User: The target is a type II toxin-antitoxin system VapC family toxin from Mesorhizobium: MFTDDVAVRRLKILVQQYVETRKKRHDVISTAKAGTAIREVMPSCPLSGKAFDDLIAACAIEHGLAVLFDNPGTSGTEI
The starting antibody Fv, with each chain numbered sequentially, is: VH: QVQLQESGPGLVKPSETLSLTCTVSGFPVNDYYLHWVRQAPGKGLEWLGVITDKRETDYNTPFTSRLTISVDTSKNQFSLKLSSVTAADTAVYYCARQLLDAFDHWGQGTLVTVSS VL: EIVLTQSPDFQSVTPKEKVTITCRASQSVEDDLHWYQQKPDQSPKLLIKHAETLESGIPSRFSGSGSGTDFTLTINSLEAEDAATYYCQQFYSKIVTFGQGTKLEIK

Computed backbone of the complex, before any changes:
């Protein structure tokens, strides 16, 4: 569910903050856990599903981190 | 309702191990970074360490040899053990949840007195 | 270790005045600087996150500014309930640090 460009820019900043904290420990980024944390800060998150996961994955890869795609309904997610 | 609550003995003898538990509710313990912070009477806040959602830990430098932080997922709890305590370890101990980069929820704190 | 130095350590203030507290980091923390209020016998309470973002439920008289090494917490029109100790905190590095605290008392 997409709302506007301002909300997407804010979402990108939140995703970056989430990823940067985890870069310090070379963590694997869980899309489900990232989604939970970011939606708590931004309840009207403008992206969901694959678009949200792709944003997280792009940011994580840019920072040299691996991604676990564990949101229901993406990547045929098994555990 | 996000809540954190510290529990454990309020009095510990020197050279023994201080052991505290933080019981959390309103969120799964495995989904967030979780921290311990302490405050000696009349002093500022001192960060002790963090446990990540992958059970990895980082400890503040003075505590690396004495501190263990662990998680019990089945009880939705995480714990602190600090070995070989002295009177300098007398403090109020807080657990806290990290949301993004900041600590958005804290427990009420529990005073631990180290006394011979 | 990133050292955060607050100024002043203590300030006696009159209600309705504007109060400014500073935090200086020994190296850049970008915007990974957060402010907490701690009233006597209470746990710390998050006020400002990421240098300038007001936490939900915090009165608008509180504001934050800065980036890099120099940060400011401002209380516009101080109220008596704002008497507390204020801490800055960074998590830019793997080791979290807090400033030494700034105690505000009402005159």
């Amino acid at each position: 569910m997409f709302t506007d460009d301002v909300a997407v820019r804010r979402l990108k900043i939140l995703v970056q903050q989430y990823v940067e904290t985890r870069k310090k420990r070379h963590d694997v980024i869980s899309t489900a856990k990232a989604g939970t944390a970011i939606r708590e800060v931004m309840p009207s998150c403008p992206l969901s599903g694959k678009a949200f996961d792709d944003l997280i994955a792009a940011c994580a890869i840019e920072h040299g981190l691996a991604v676990l795609f564990d949101n229901p309904g993406t990547s045929g997610t098994e555990i | 309702q996000v809540q954190l609550q510290e529990s454990g003995p309020g009095l510990v003898k020197p050279s023994e191990t201080l052991s505290l538990t933080c019981t959390v509710s309103g969120f799964p313990v495995n989904d967030y970074y979780l921290h311990w912070v302490r405050q000696a009477p009349g002093k500022g806040l001192e960060w002790l360490g963090v446990i990540t959602d992958k059970r990895e830990t980082d400890y503040n430098t003075p505590f690396t040899s004495r501190l263990t932080i662990s998680v019990d997922t089945s009880k939705n709890q995480f714990s602190l053990k600090l070995s070989s305590v002295t009177a300098a370890d007398t403090a109020v101990y807080y657990c806290a949840r990290q949301l993004l980069d900041a600590f958005d929820h804290w427990g009420q704190g529990t005073l631990v007195t180290v006394s011979s | 270790e990133i050292v955060l130095t607050q100024s002043p350590d203590f300030q006696s203030v009159t209600p309705k005045e504007k109060v400014t507290i500073t935090c200086r980091a020994s190296q850049s923390v970008e915007d990974d600087l957060h402010w907490y209020q701690q009233k006597p016998d209470q746990s710390p309470k998050l006020l400002i996150k990421h240098a300038e973002t007001l936490e939900s439920g915090i009165p608008s008289r509180f504001s934050g500014s800065g980036s890099g090494t120099d940060f400011t917490l401002t209380i516009n029109s101080l109220e008596a309930e704002d008497a507390a100790t204020y801490y800055c905190q960074q998590f830019y590095s793997k080791i979290v640090t807090f400033g030494q605290g700034t105690k505000l008392e009402i005159k």

Reply: Every structure and binding outcome here is a prediction, with no experimental measurement behind it.

User: Is binding preserved, improved, or reduced after mutating heavy-chain tyrosine 33 to leucine and lysine 54 to serine?

Reply: Greatly improved, by prediction. The starting antibody has no reliable placement on the target, whereas here Leu33 rests against target Arg22 and Ser54 hydrogen-bonds to target Asp27. This comparison cannot divide the credit between the mutations. Both carry forward, and the candidate becomes the reference.

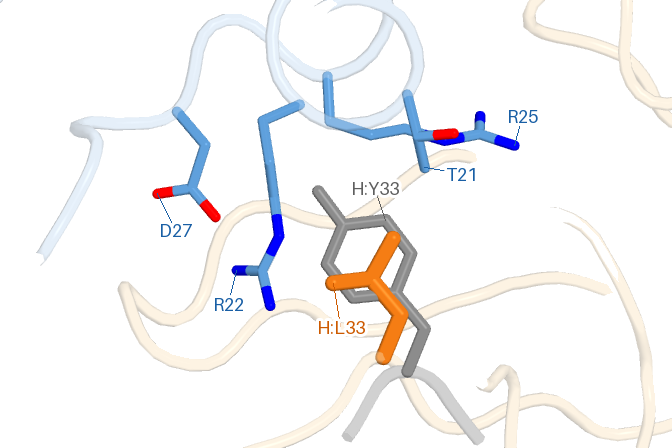
Heavy-chain tyrosine 33 (gray) to leucine (orange), with target Thr21, Arg22, Arg25 and Asp27 (blue). Dashes in these pictures mark polar contacts in a single prediction; the text counts only contacts that most of the models share.

User: Should I prioritize heavy-chain proline 28 to tryptophan when choosing which binders to make?

Reply: No, predicted binding falls sharply. Pro28 makes no consistent target contact, yet with tryptophan the antibody no longer docks convincingly. Contacts do not explain this; proline may help shape CDR-H1.

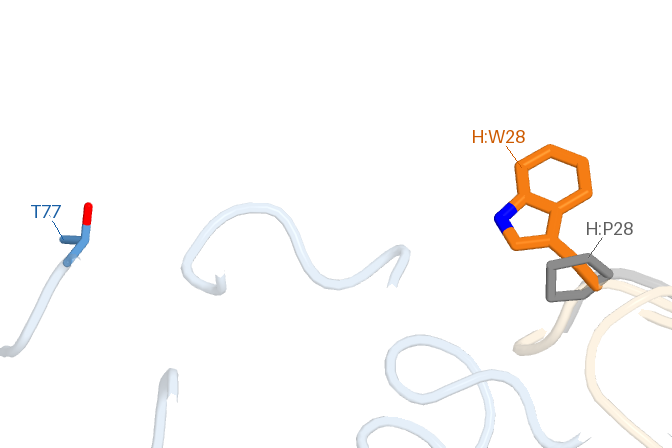
Heavy-chain proline 28 to tryptophan, with target Thr77.

User: What's the binding outcome of heavy-chain leucine 33 to histidine plus light-chain tyrosine 92 to glutamate?

Reply: A predicted reduction. His33 still lies against target Arg22 and adds hydrogen bonds to it and target Asp27. Glu92 forms a salt bridge with target Lys24, which tyrosine only grazes, and packing grows around target Thr21. However, heavy-chain Ser54 loses its bond to target Asp27, while heavy-chain Thr52 and Leu100 leave target Arg25 and Leu14, respectively. Those losses may outweigh the gains, but neither mutation can be singled out.

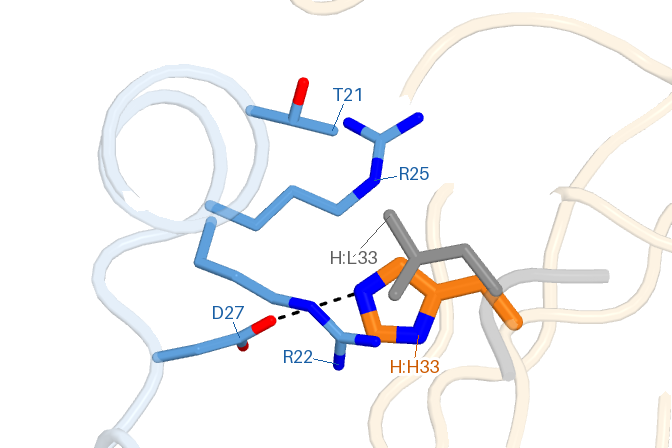
Heavy-chain leucine 33 to histidine, with target Thr21, Arg22, Arg25 and Asp27.

User: True or false: heavy-chain leucine 33 to alanine would outperform the reference in binding the target.

Reply: False, it is predicted to underperform badly. Leucine leans on target Arg22, while the alanine candidate has no dependable binding mode. A methyl group is probably too small to fill this space.

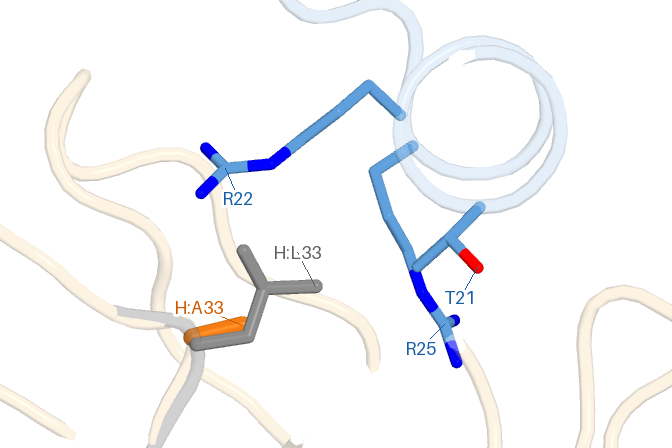
Heavy-chain leucine 33 to alanine, overlaid on the reference pose, with target Thr21, Arg22 and Arg25.

User: Is binding preserved, improved, or reduced with heavy-chain glycine 26 to asparagine and light-chain serine 93 to glycine?

Reply: Greatly reduced in the prediction. Heavy-chain position 26 has no stable target contact either way, and light-chain position 93 only brushes target Lys24 before and after. The contacts reveal neither the cause nor which mutation is responsible.

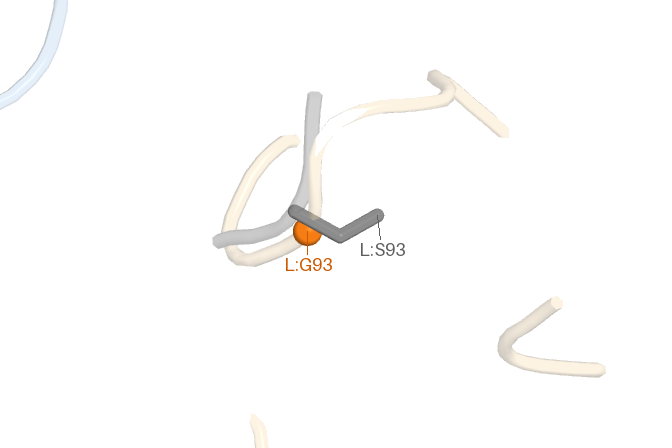
Light-chain serine 93 to glycine, with no target residue near enough to show.

User: Should I prioritize heavy-chain aspartate 53 to threonine?

Reply: No particular reason; predicted binding is about unchanged. Asp53 forms salt bridges with target Arg22 and Lys33, though it sits near the like-charged target Asp27. With threonine, the antibody docks differently, and Thr53 hydrogen-bonds to target Glu20. The tie therefore does not show that the salt bridges are dispensable in the reference's arrangement. The reference stays.

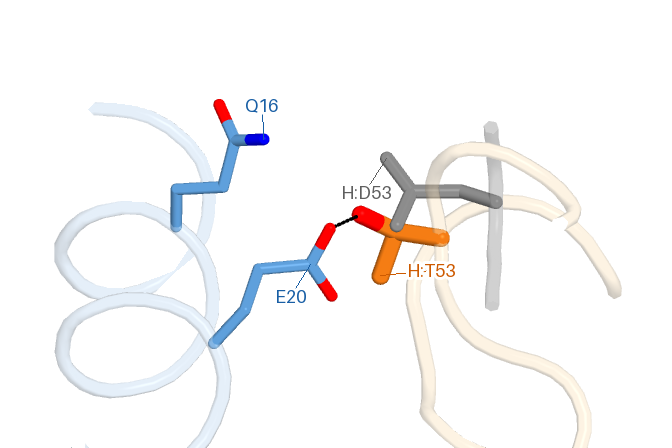
Heavy-chain aspartate 53 to threonine, with the reference overlaid on the new pose beside target Gln16 and Glu20.

User: What's the binding outcome of heavy-chain aspartate 101 to threonine?

Reply: A large computed reduction. Asp101 hydrogen-bonds to target Thr21, whereas threonine merely skims target Gln17 and Thr21. New packing appears at target Ala37 and Val41, but heavy-chain Tyr32 loses its contacts with target Ala37 and Glu40, and the salt bridge from heavy-chain Arg97 to target Glu40 breaks. Asp101 may hold CDR-H3 in a position that supports this polar network.

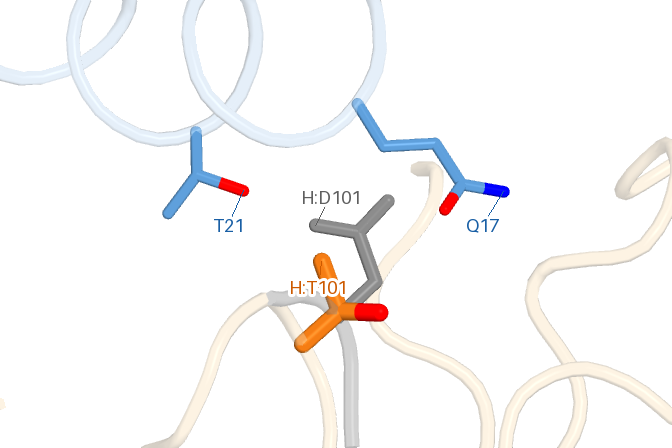
Heavy-chain aspartate 101 to threonine, with target Gln17 and Thr21.

User: True or false: heavy-chain aspartate 58 to tryptophan would outperform the reference.

Reply: False, it is expected to fall far short. Asp58 pairs with target Arg25 in a salt bridge, and with tryptophan no credible complex emerges. Lost charge and added bulk could both contribute.

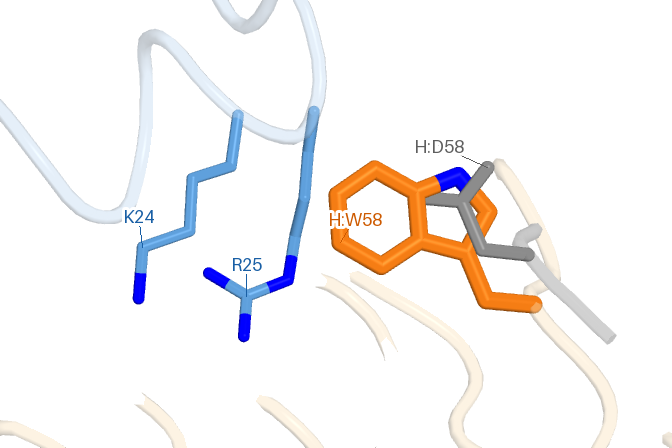
Heavy-chain aspartate 58 to tryptophan, with target Lys24 and Arg25.

User: Is binding preserved, improved, or reduced following heavy-chain serine 54 to lysine?

Reply: Sharply reduced, as modelled. Ser54 hydrogen-bonds to target Asp27, and restoring lysine alone is enough to make the docking uncertain. Although lysine could attract aspartate, it may be too long here, or be repelled by the target's nearby positive charges.

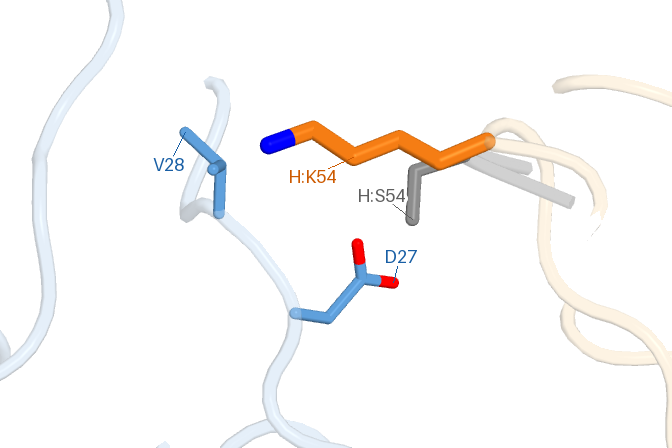
Heavy-chain serine 54 to lysine, overlaid on the reference pose, with target Asp27 and Val28.

User: Should I prioritize heavy-chain leucine 33 to tyrosine?

Reply: Yes, predicted binding rises. Leucine packs only against target Arg22; tyrosine also reaches target Thr21 and Arg25 and hydrogen-bonds to target Asp27. Its broad ring and hydroxyl seem to outweigh the packing that heavy-chain Val50 and Thr52 lose at target Arg25. This candidate becomes the reference. It differs from the start only by Ser54, so the earlier gain belongs to serine.

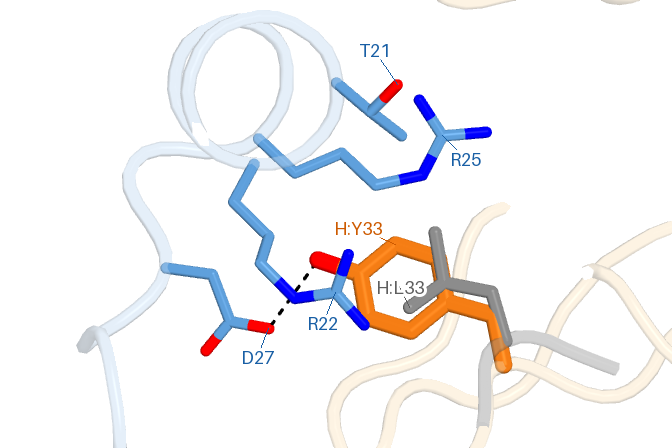
Heavy-chain leucine 33 to tyrosine, with target Thr21, Arg22, Arg25 and Asp27.

User: What's the binding outcome of light-chain valine 96 to leucine?

Reply: A predicted improvement. Valine has no regular target contact, and leucine only just reaches target Arg25. Elsewhere, heavy-chain Leu100 gains packing with target Ala37 and Ile38, and heavy-chain Asp101 packs against target Thr21 as heavy-chain Tyr33 leaves it. The longer side chain may act indirectly, by adjusting how CDR-H3 sits. Leu96 joins Ser54 in the new reference.

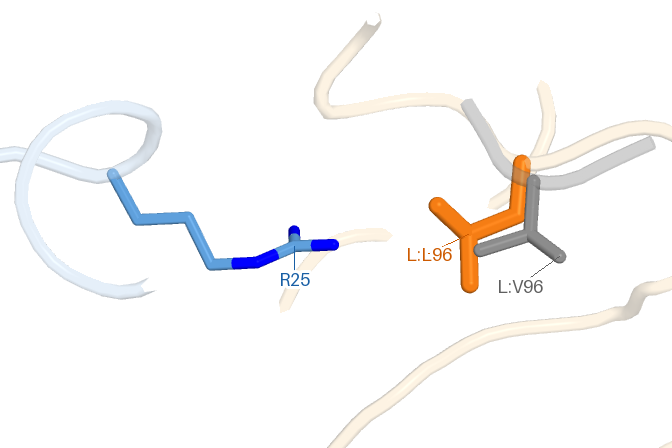
Light-chain valine 96 to leucine, with target Arg25.

User: True or false: heavy-chain tyrosine 33 to leucine would outperform this reference.

Reply: False, it is predicted to underperform. Leucine keeps the contact with target Arg22 but gives up tyrosine's packing and hydrogen bond with target Asp27. Heavy-chain Asp53 trades its backbone hydrogen bond and packing with target Lys33 for a salt bridge, and light-chain Lys94 stops resting on target Arg25. Tyrosine's combination of reach and polarity again appears useful.

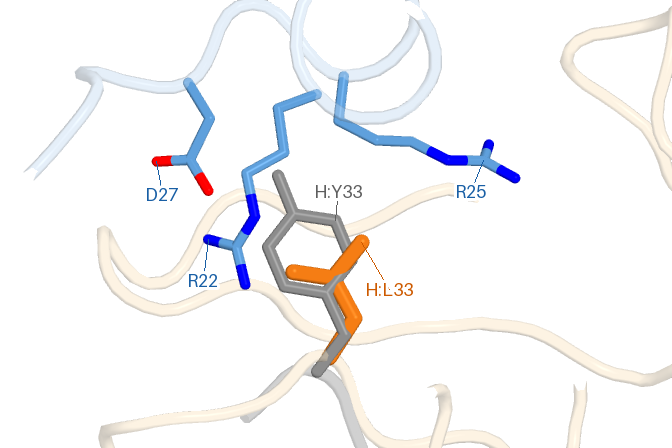
Heavy-chain tyrosine 33 to leucine, with target Arg22, Arg25 and Asp27.

User: Is binding preserved, improved, or reduced following light-chain histidine 50 to phenylalanine?

Reply: Reduced, by prediction. Both rings lie against target Gln17, but phenylalanine lacks the nitrogens to keep histidine's hydrogen bond. Heavy-chain Leu100 also loses contact with target Leu14 and Ala37. New salt bridges to target Lys24 and Lys33 apparently do not compensate.

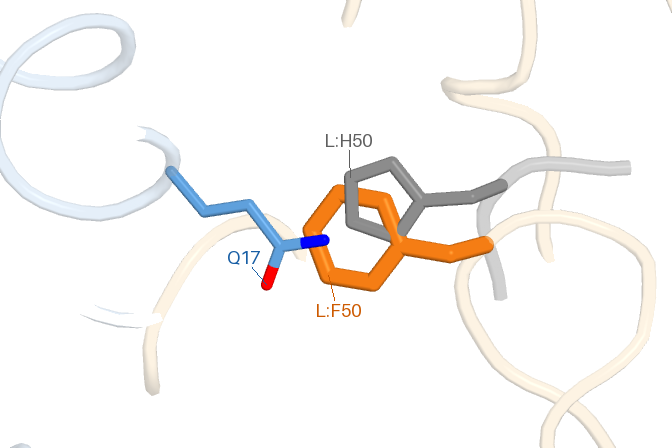
Light-chain histidine 50 to phenylalanine, with target Gln17.

User: Should I prioritize light-chain lysine 94 to tryptophan?

Reply: No, computed binding falls steeply. The backbone hydrogen bond to target Arg25 survives, but lysine's packing against that residue disappears, as does that of heavy-chain Asp101 against target Thr21. A slender, flexible side chain may fit beside the arginine better than a rigid indole.

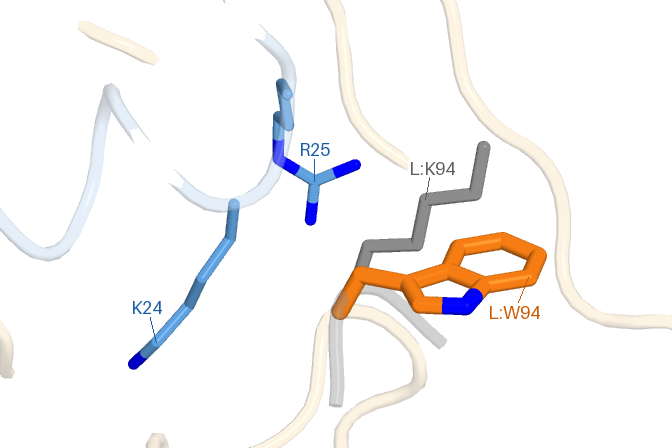
Light-chain lysine 94 to tryptophan, with target Lys24 and Arg25.

User: What's the binding outcome of light-chain tyrosine 92 to glutamate on its own?

Reply: No meaningful shift is predicted. The backbone hydrogen bond to target Lys24 remains, and glutamate adds a salt bridge there, perhaps offset by the cost of shedding water. This hints that heavy-chain His33 is the liability in the earlier pairing, although the backgrounds differ. The reference keeps Tyr92.

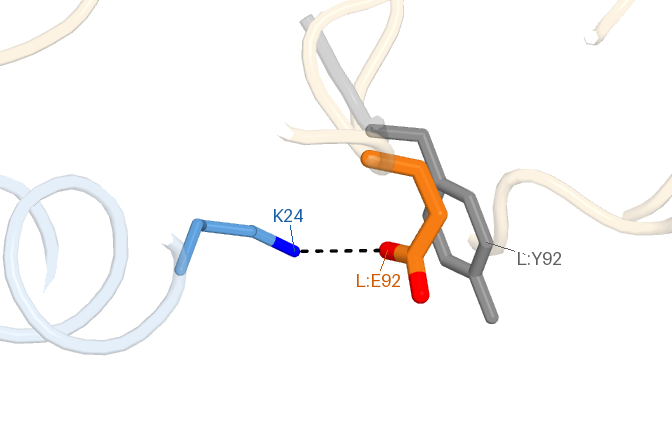
Light-chain tyrosine 92 to glutamate, with target Lys24.

User: True or false: heavy-chain aspartate 31 to glycine would outperform the reference.

Reply: False, it is expected to underperform. Either residue makes only glancing contact with target Lys33, and heavy-chain Asp58 even gains packing against target Arg25. The contacts leave the drop unexplained; glycine might loosen CDR-H1.

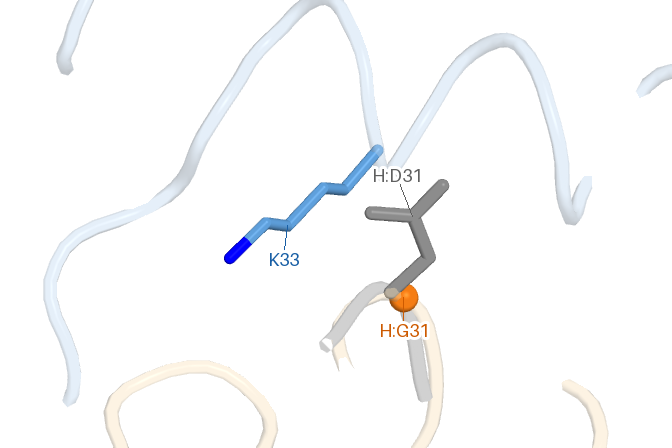
Heavy-chain aspartate 31 to glycine, with target Lys33.

User: Is binding preserved, improved, or reduced following light-chain phenylalanine 91 to tryptophan?

Reply: Reduced, as modelled. Tryptophan retains the backbone hydrogen bond to target Lys24 and adds packing there, but light-chain Lys94 no longer lies along target Arg25. The larger ring may disturb the fit of CDR-L3.

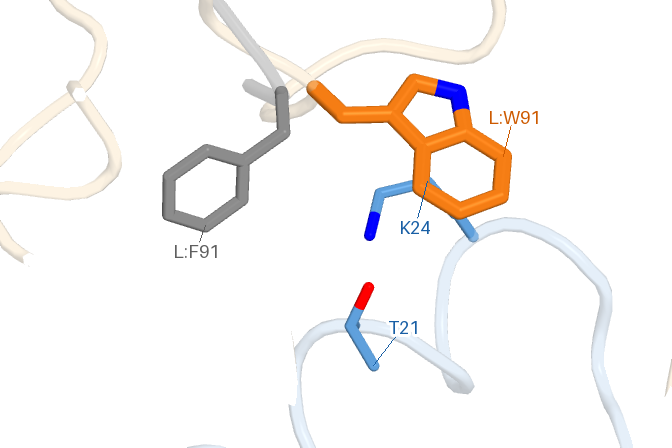
Light-chain phenylalanine 91 to tryptophan, with target Thr21 and Lys24.

User: Which candidate is best overall?

Reply: The one combining heavy-chain lysine 54 to serine with light-chain valine 96 to leucine. It has a confidently modelled interface and is predicted to bind far better than the start.

Its sequence is: VH: QVQLQESGPGLVKPSETLSLTCTVSGFPVNDYYLHWVRQAPGKGLEWLGVITDSRETDYNTPFTSRLTISVDTSKNQFSLKLSSVTAADTAVYYCARQLLDAFDHWGQGTLVTVSS VL: EIVLTQSPDFQSVTPKEKVTITCRASQSVEDDLHWYQQKPDQSPKLLIKHAETLESGIPSRFSGSGSGTDFTLTINSLEAEDAATYYCQQFYSKILTFGQGTKLEIK

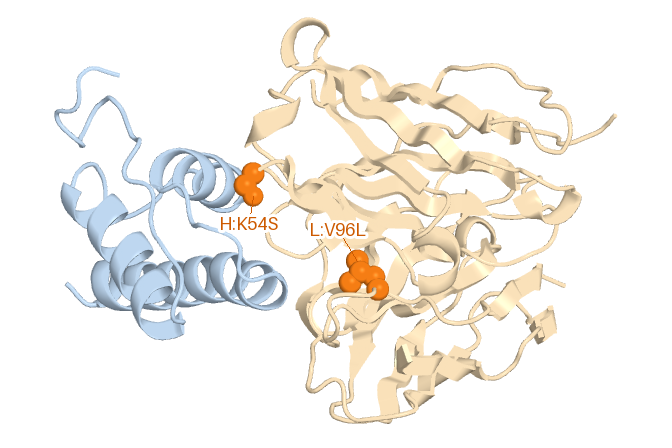
The final complex, with the target pale blue, the antibody pale orange and the side chains that differ from the start as orange spheres.

User: What does this target want from a binder?

Reply: The predictions favor polar partners around target Arg22, Arg25 and Asp27. On the heavy chain, that means tyrosine at 33 and a small serine at 54, both hydrogen-bonding to target Asp27, and aspartate at 58 for target Arg25. Heavy-chain Asp53 pairs with target Arg22, though threonine ties in another pose.

Along the target's helices, they favor hydrophobic heavy-chain Leu99 and Leu100, which together cover target Leu14, Tyr18, Ala37, Ile38 and Val41. Polar residues border this patch: heavy-chain Tyr32 and Arg97 at target Glu40, heavy-chain Gln98 and Asp101 at target Thr21, and light-chain His50 at target Gln17.

Light-chain Asp32 supplies a negative charge for target Lys24, while light-chain positions 91, 92 and 94 make backbone hydrogen bonds with target Lys24 and Arg25. In that loop, leucine is preferred to valine at 96, and 92 accepts tyrosine or glutamate.

The predictions disfavor lysine at heavy-chain 54, smaller residues at heavy-chain 33, glycine at heavy-chain 31, threonine at heavy-chain 101, phenylalanine at light-chain 50, and tryptophan at every position tried. An added salt bridge alone is no reason to expect tighter binding.